# Design review: a minibinder against a MarR-type protein from Rhodobacterales

Target, an HTH marR-type domain-containing protein (possibly one domain of it): MSDRQLKLDDQLCFALYAATNAITRAYKPRLELIGLTYPQYLVMMTLWQHGALNIRQIGKRLKLPANGITPMLDRLEEAGFITRMRDRRDRRIVNIELTPRGAELEQQAANIQLAVVCETQMQEGALNSLRSELQALTEKLETEGETTD

Starting minibinder, 74 residues: EPGLHRAPGFSRRQARRAIEGMMKLLKRYARKKGLSPDSPAYRRFLRRGRRRVRRMTAAQYARLGRALVKALLQ

Predicted complex (target, then binder):
Amino acid sequence: MSDRQLKLDDQLCFALYAATNAITRAYKPRLELIGLTYPQYLVMMTLWQHGALNIRQIGKRLKLPANGITPMLDRLEEAGFITRMRDRRDRRIVNIELTPRGAELEQQAANIQLAVVCETQMQEGALNSLRSELQALTEKLETEGETTD
Amino acid sequence: EPGLHRAPGFSRRQARRAIEGMMKLLKRYARKKGLSPDSPAYRRFLRRGRRRVRRMTAAQYARLGRALVKALLQ
Repeated sequence: MSDRQLKLDDQLCFALYAATNAITRAYKPRLELIGLTYPQYLVMMTLWQHGALNIRQIGKRLKLPANGITPMLDRLEEAGFITRMRDRRDRRIVNIELTPRGAELEQQAANIQLAVVCETQMQEGALNSLRSELQALTEKLETEGETTD
Repeated sequence: EPGLHRAPGFSRRQARRAIEGMMKLLKRYARKKGLSPDSPAYRRFLRRGRRRVRRMTAAQYARLGRALVKALLQ
């Protein structure tokens, strides 16, 4: 019978935890220079990519509940990077839009992303493969979490 | 010849953007150290910095970036 001792170095869950923390630490001081936290950077990225979105759409893309996003939006609006506007056709919907300052921030963020890529010292193909495998894992776990019972 | 354009994970366009990103950090650093943008010392600092950054490996670029960011946050 094989030994089934749990070893930390064998655990995918720990590898993901450690990698996430390491990447976040690499981003943190650079993002601080442009007035963003890492979660706020992800919110801004949805807006740079898609333009105006409502809170539900941001949450769906980031896989976060709305109550986790609202405090980040408050901070981003206070910093002058976004504005909130009620939808013209349905005033119950609040659309989030970039300000000119928020839109201009994208170039600085792109330079930060490139600097962090440089810190990994990984080849582009290896980074792309890793991202694709992580995306596939996420999709499987989200699909398998849905049951007919 | 070493350089960011030959580094893993970098195209020539990405290398040029990375150089300009580092130059922005160097400009902020020079200003934090009291150099006027109109001064010869400022221009010399940036000229020397650009030549050095163009020749950096990815590892050297990462190390300089971390050092400059740390200095700017103090």

## The site

The starting binder covered two patches of the target. At one, binder F10, Q14, A18 and Y61 gathered around target L114, A115 and C118, while binder A62 and R66 lay against target E119 and binder P8 met target Q123. At the other, binder R28, V69, L72 and L73 converged on target L33 and its neighbours P29, R30 and E32.

All effects described here came from a model's rating of predicted interfaces, and neither structures nor outcomes were confirmed by experiment. Each mutant carried two binder mutations and was compared with the template, meaning the best design up to that point, so their separate contributions could only be inferred.

## Binder helices 2 and 4 along the target's L114 helix

The first mutant, Q14I in helix 2 with R66Y in helix 4, ranked worse than the starting design, which remained the template. Q14 had rested on target L114 and R66 on target E119. The model could not place the mutant reliably, so its contacts were unknown. Removing a positive charge beside the glutamate was one plausible cost.

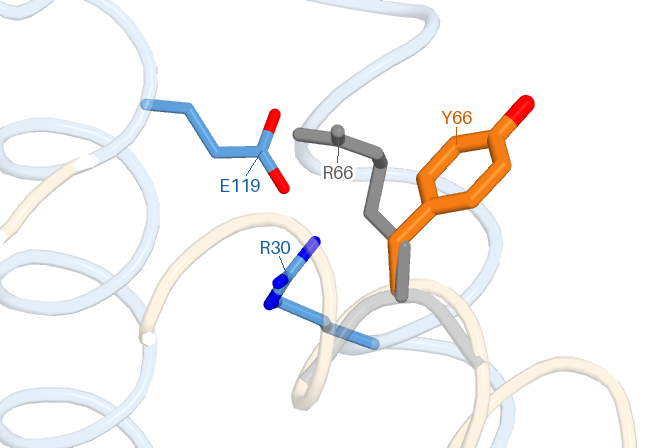
R66Y laid onto the earlier design's pose near target R30 and E119, with the old side chain gray, the new one orange and target residues blue. Dashes in these pictures mark polar contacts in a single prediction; some don't hold up in repeat predictions, and the text doesn't count them.

A18L in helix 2 with A58E in helix 4 gave a large predicted loss. A18 had sat against target L114, and A58 had just brushed target C118. No dependable pose emerged. A carboxylate may have been unwelcome beside the largely nonpolar cysteine, or the branched leucine may have fitted poorly.

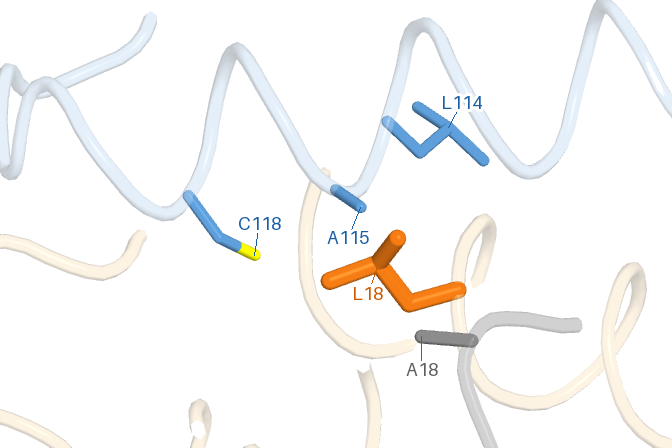
A18L beside target L114, A115 and C118.

With R12E in helix 2 and D38K in a loop, the binder was less likely to bind, by the model. Neither original residue had touched the target consistently, and the mutant's placement was uncertain, so the contacts did not explain the cost of these charge reversals.

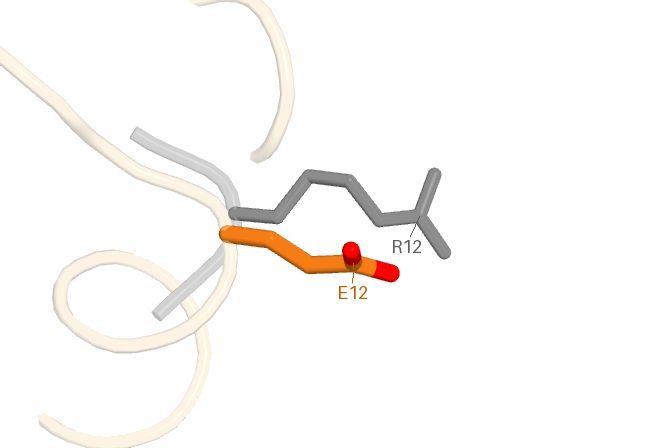
R12E, with no target residue close enough to be drawn.

A7G in helix 1 with R17Q in helix 2 ranked better and became the template. R17 had only grazed target A110, N111 and L114, whereas Q17 hydrogen-bonded to the A110 backbone and lay against L114. The shorter, neutral amide seemed better matched to this helix surface. Binder position 7, previously without a lasting contact, now lightly touched target Q123 and may also have contributed.

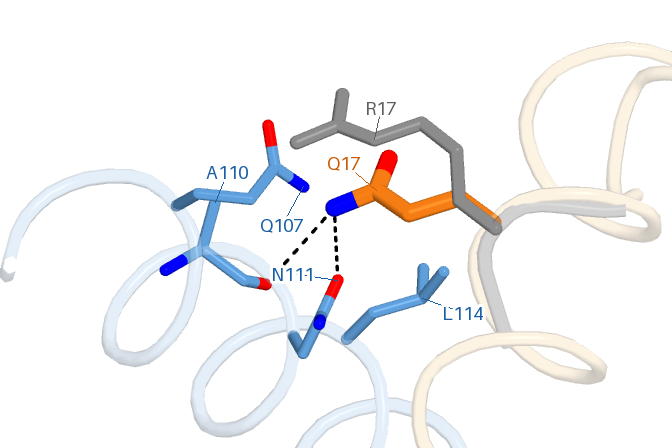
R17Q beside target Q107, A110, N111 and L114.

The mutant carrying A18E and, in helix 4, A62Y ranked far worse. The two alanines had fitted against target L114 and E119 respectively, and their replacements left no trustworthy pose. A charge facing leucine would be costly to bury, and a tyrosine ring may have needed more room than the interface offered.

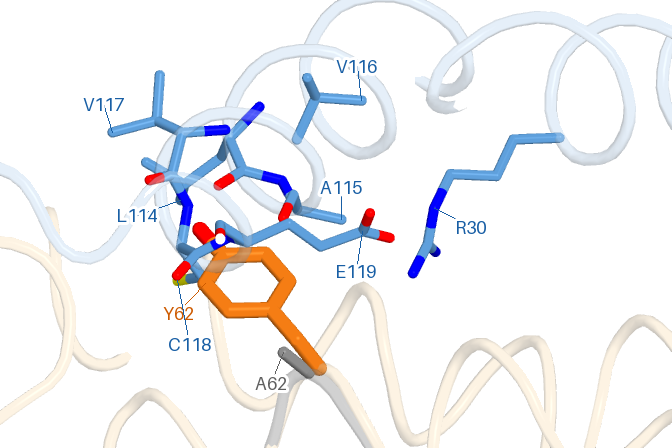
A62Y laid onto the earlier design's pose, with target R30 and L114 through E119.

A large predicted loss followed from A18G with G65L. Binder A18 had contacted target L114, while G65 in helix 4 had scarcely reached target R30. The model settled on no clear arrangement. Glycine at 18 removed a packing methyl group and may have weakened helix 2, while leucine at 65 offered no polar partner for the arginine.

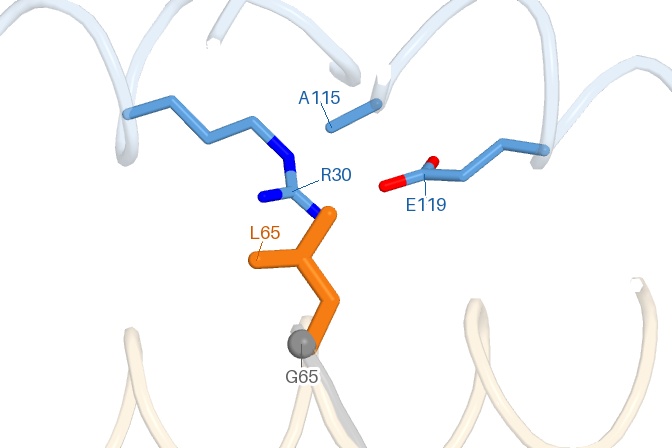
G65L laid onto the earlier design's pose, with target R30, A115 and E119.

## The target's L33 patch and the length of binder helix 4

R28W in helix 2 and A58P in helix 4 produced a predicted gain, and both were carried forward. W28 lay against target L33 as the arginine had, but presented a broad aromatic face that probably suited leucine better. P58 sat firmly against target C118, which alanine had only skimmed. Either added nonpolar surface could have accounted for the result.

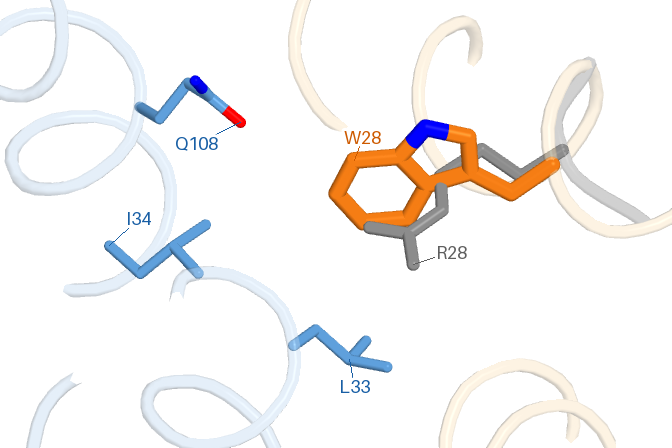
R28W beside target L33, I34 and Q108.

P8L, in the loop after helix 1, with L73N, at the end of helix 4, ranked worse and was not kept. P8 had no stable contact in this template, whereas L8 reached target C118, Q121 and M122 and formed a backbone-to-backbone hydrogen bond with target E124. Binder G7 and Q14 gained hydrogen bonds to target Q123 and E124 respectively, and binder F10 met target V117.

At the other patch, L73 had covered target P29, E32 and L33. N73 kept the L33 contact and hydrogen-bonded to the P29 backbone. The reduced packing may have mattered in this template, but with so much gained around the loop, the contacts did not readily explain the outcome.

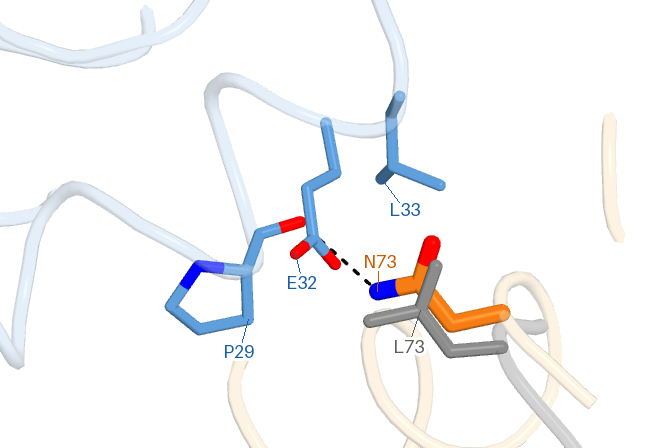
L73N beside target P29, E32 and L33.

By the model, Q17M with R66A made the binder far less likely to bind. Q17 had bonded to the backbone of target A110 and leaned on target N111 and L114, while R66 had lain against target E119. The mutant could not be positioned with confidence. Methionine lacked the amide and alanine the charge, so the loss of both polar groups was a reasonable explanation.

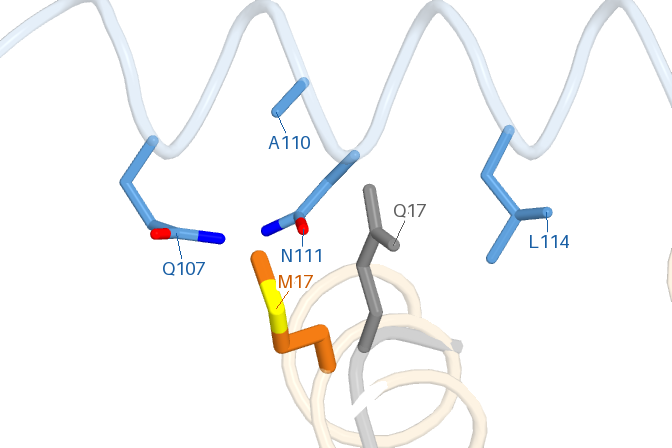
Q17M laid onto the earlier design's pose, with target Q107, A110, N111 and L114.

Y61L with L73M, both in helix 4, ranked far worse. Y61 had covered target A115 and C118, and L73 had covered target P29, E32 and L33. No reliable pose showed what replaced these contacts. Both new residues were hydrophobic, which suggested that shape mattered too, perhaps the reach and flat face of the tyrosine.

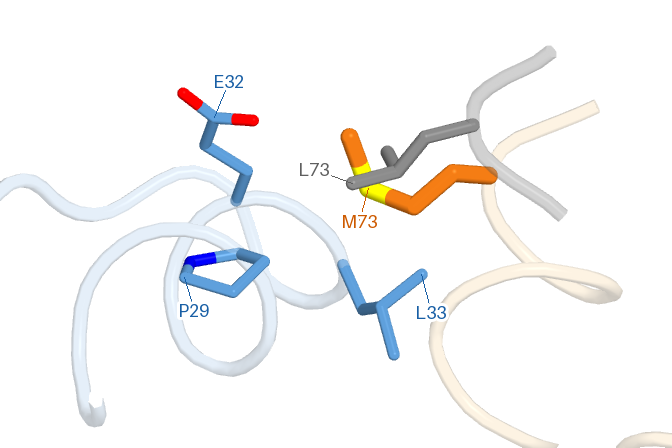
L73M beside target P29, E32 and L33.

Pairing K24S in helix 2 with L73Q led to a large predicted loss. K24 had made only glancing contact with target Q108, whereas L73 had been well seated at the target's L33 patch. That made the glutamine a natural suspect, although the mutant's pose was unresolved and serine could also have destabilised its helix.

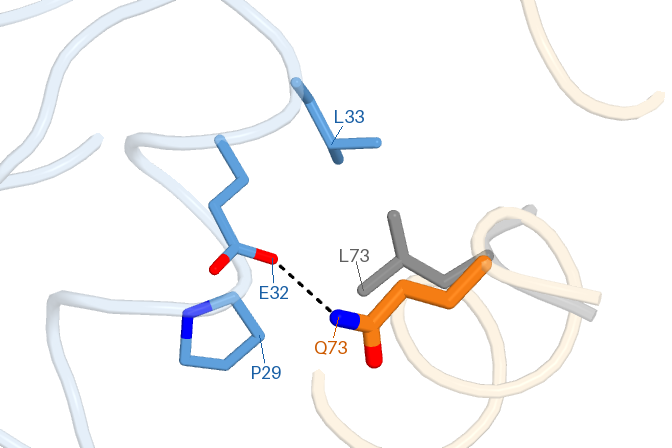
L73Q beside target P29, E32 and L33.

## The target's Q121 loop and R30

P8L with G65N ranked better and became the template. Where proline had made no lasting contact, L8 nestled against target V117, C118, Q121 and M122, and its backbone paired with that of target E124. N65 hydrogen-bonded to target R30, which glycine had hardly reached. Binder G7, F10 and Q14 picked up the same contacts as in the earlier P8L mutant, while binder Q17 lost its bond to target A110.

The two P8L mutants came from the same template and engaged the target loop similarly. Their opposite outcomes therefore pointed to the partner mutations: a benefit from G65N, a cost from L73N in that setting, or both.

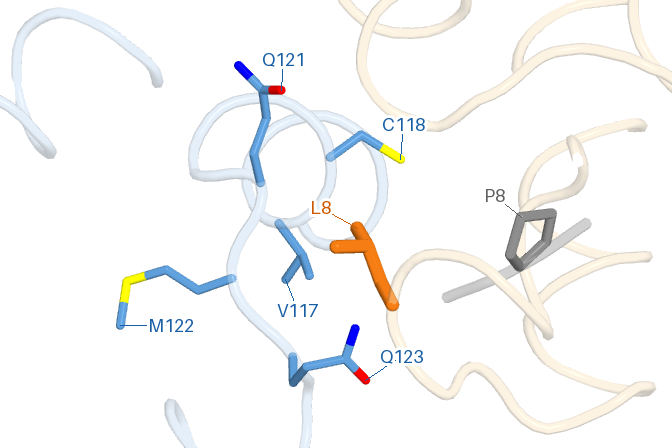
P8L, with the old binder laid onto the new pose, beside target V117, C118, Q121, M122 and Q123.

L8R with Q14M brought a predicted loss. R8 gave up leucine's packing and backbone bond and merely brushed target Q123. M14 lost the hydrogen bond to target E124 and most of the contact with target L114. Binder G7 and F10 lost their recent gains, binder Q17 switched its bond from target N111 back to A110, and binder R66 came close to the like-charged target R30. Arginine seemed ill suited to the mostly nonpolar spot that leucine had filled, though the missing amide at 14 may have mattered as much.

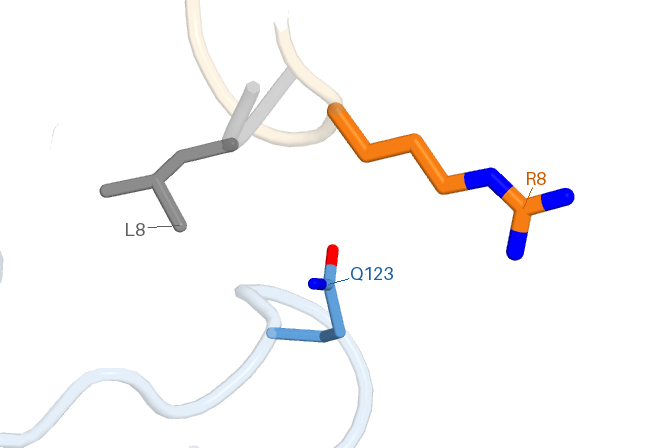
L8R, with the old binder laid onto the new pose, beside target Q123.

The L8F and N65Y mutant was less likely to bind, by the model. F8 retained packing with target V117, C118 and Q121, but not the M122 contact or the backbone bond to E124. Y65 lay against target R30 and A115 without asparagine's hydrogen bond. Both rings found surface to cover, which apparently did not make up for the lost bonds.

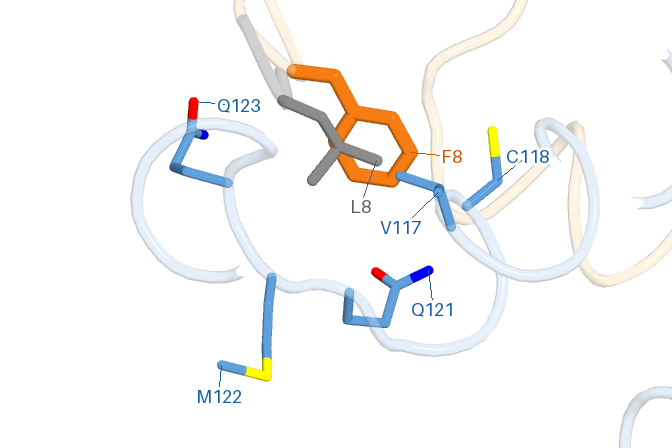
L8F beside target V117, C118, Q121, M122 and Q123.

## The face of binder helix 2

Q14Y with Q17S ranked far worse. Both glutamines had pressed on target L114, with Q14 also bonding to target E124 and Q17 to target N111. Y14 only skimmed its two partners, and S17 kept the N111 bond but no longer reached L114. Binder R66 again approached target R30. The glutamines' value probably lay in combining a polar tip with a stem that could cover the leucine.

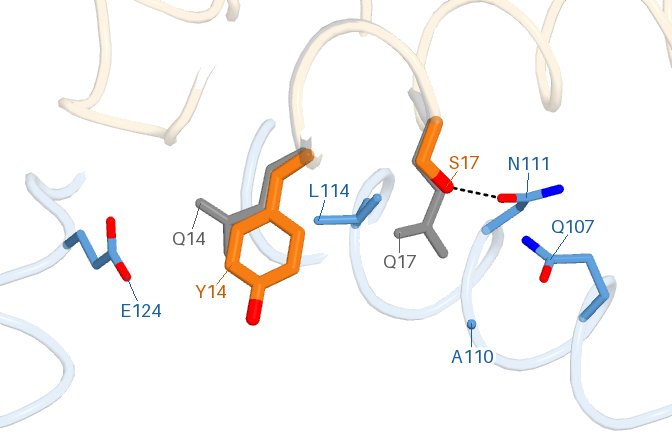
Q17S and Q14Y with target Q107, A110, N111, L114 and E124.

A18S with L25M, both in helix 2, gave a predicted loss. Alanine's contact with target L114 faded to a light touch with serine, while binder position 25 stayed marginal to target L33 before and after. The visible change was thus at 18, where a hydroxyl was probably a poor match for leucine.

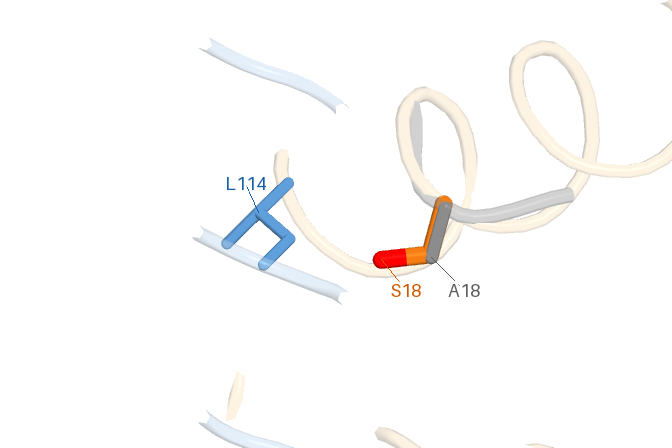
A18S beside target L114.

A18M with L73N was more likely to bind, by the model, and became the template. M18 kept alanine's contact with target L114 and extended to C118. N73 again traded packing with target P29 and E32 for a bond to the P29 backbone, keeping L33. Binder P58 gained a backbone hydrogen bond to target Q121, while binder L8 released target V117 and C118, and binder Y61 released target A115.

Since L73N had earlier appeared in a mutant that ranked worse, the flexible, nonpolar methionine was the likelier contributor. The templates differed, however, so this remained an inference.

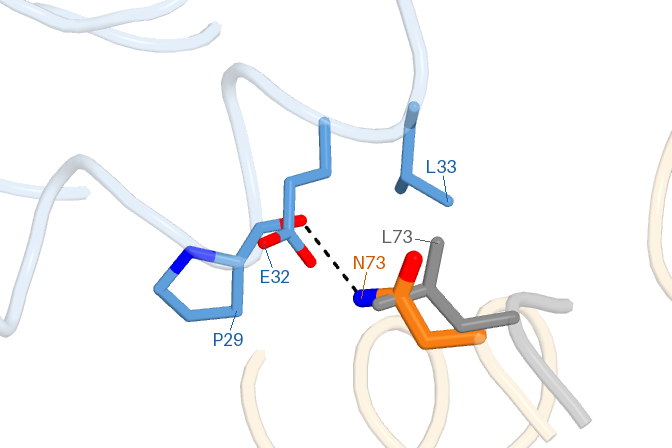
L73N with target P29, E32 and L33.

Q17R with N65G, restoring two starting residues, caused a large predicted loss and was discarded. Q17 had engaged target N111 and L114, and N65 had bonded to target R30, but neither replacement held a stable contact. The binder shifted: its L8, G9 and F10 found target C118, Q123 and E124 respectively, while its G7, Q14 and M18 lost target Q123, L114 and C118. The two amides, on separate helices, may together have fixed the binder's orientation.

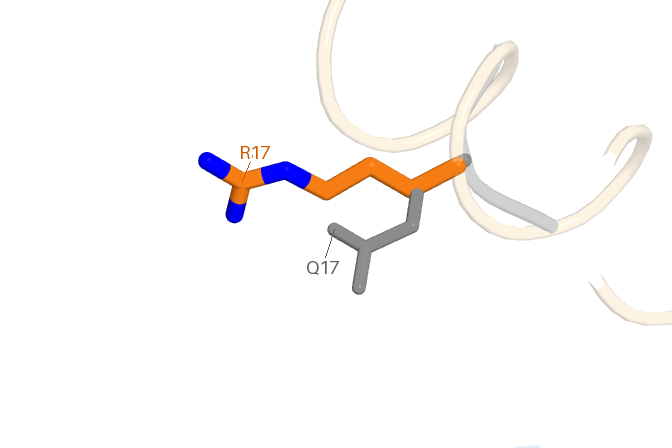
Q17R, with the old binder laid onto the new pose and no target residue near enough to be drawn.

## The whole interface

The best design carried A7G, P8L, R17Q, A18M, R28W, A58P, G65N and L73N. It ranked far better than the start, and its interface was predicted with confidence.

Final sequence: EPGLHRGLGFSRRQARQMIEGMMKLLKWYARKKGLSPDSPAYRRFLRRGRRRVRRMTPAQYARLNRALVKALNQ

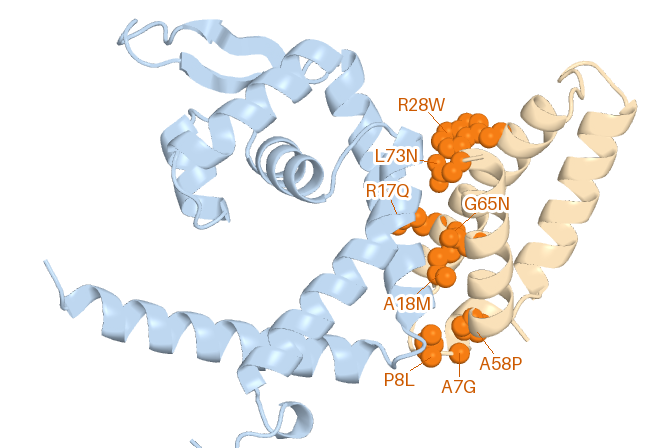
The final complex, with the target pale blue, the binder pale orange and side chains that differ from the start as orange spheres.

The predictions favored nonpolar cover over both patches. Binder F10, M18, Y61 and A62, with the stems of Q14 and Q17, covered the target's L114, V117 and C118 surface. Binder W28, V69 and L72 covered target L33, alongside leucine or asparagine at binder position 73, depending on context. At the target's Q121 to E124 stretch, the preferred binder residues were G7, L8 and P58, each making a backbone hydrogen bond.

Around these patches, the model favored neutral amides, with binder Q17 bonding to target N111, N65 to target R30 and N73 to the target's P29 backbone, plus a salt bridge from binder R66 to target E119. With the caution that every mutation was judged in a pair, the predictions argued against replacing binder Q14, Q17, Y61 or R66, against arginine or phenylalanine at 8, and against bulky side chains at 62 and 65. They also disfavored mutants with methionine or glutamine at 73, and those with glycine, serine, glutamate or leucine at 18.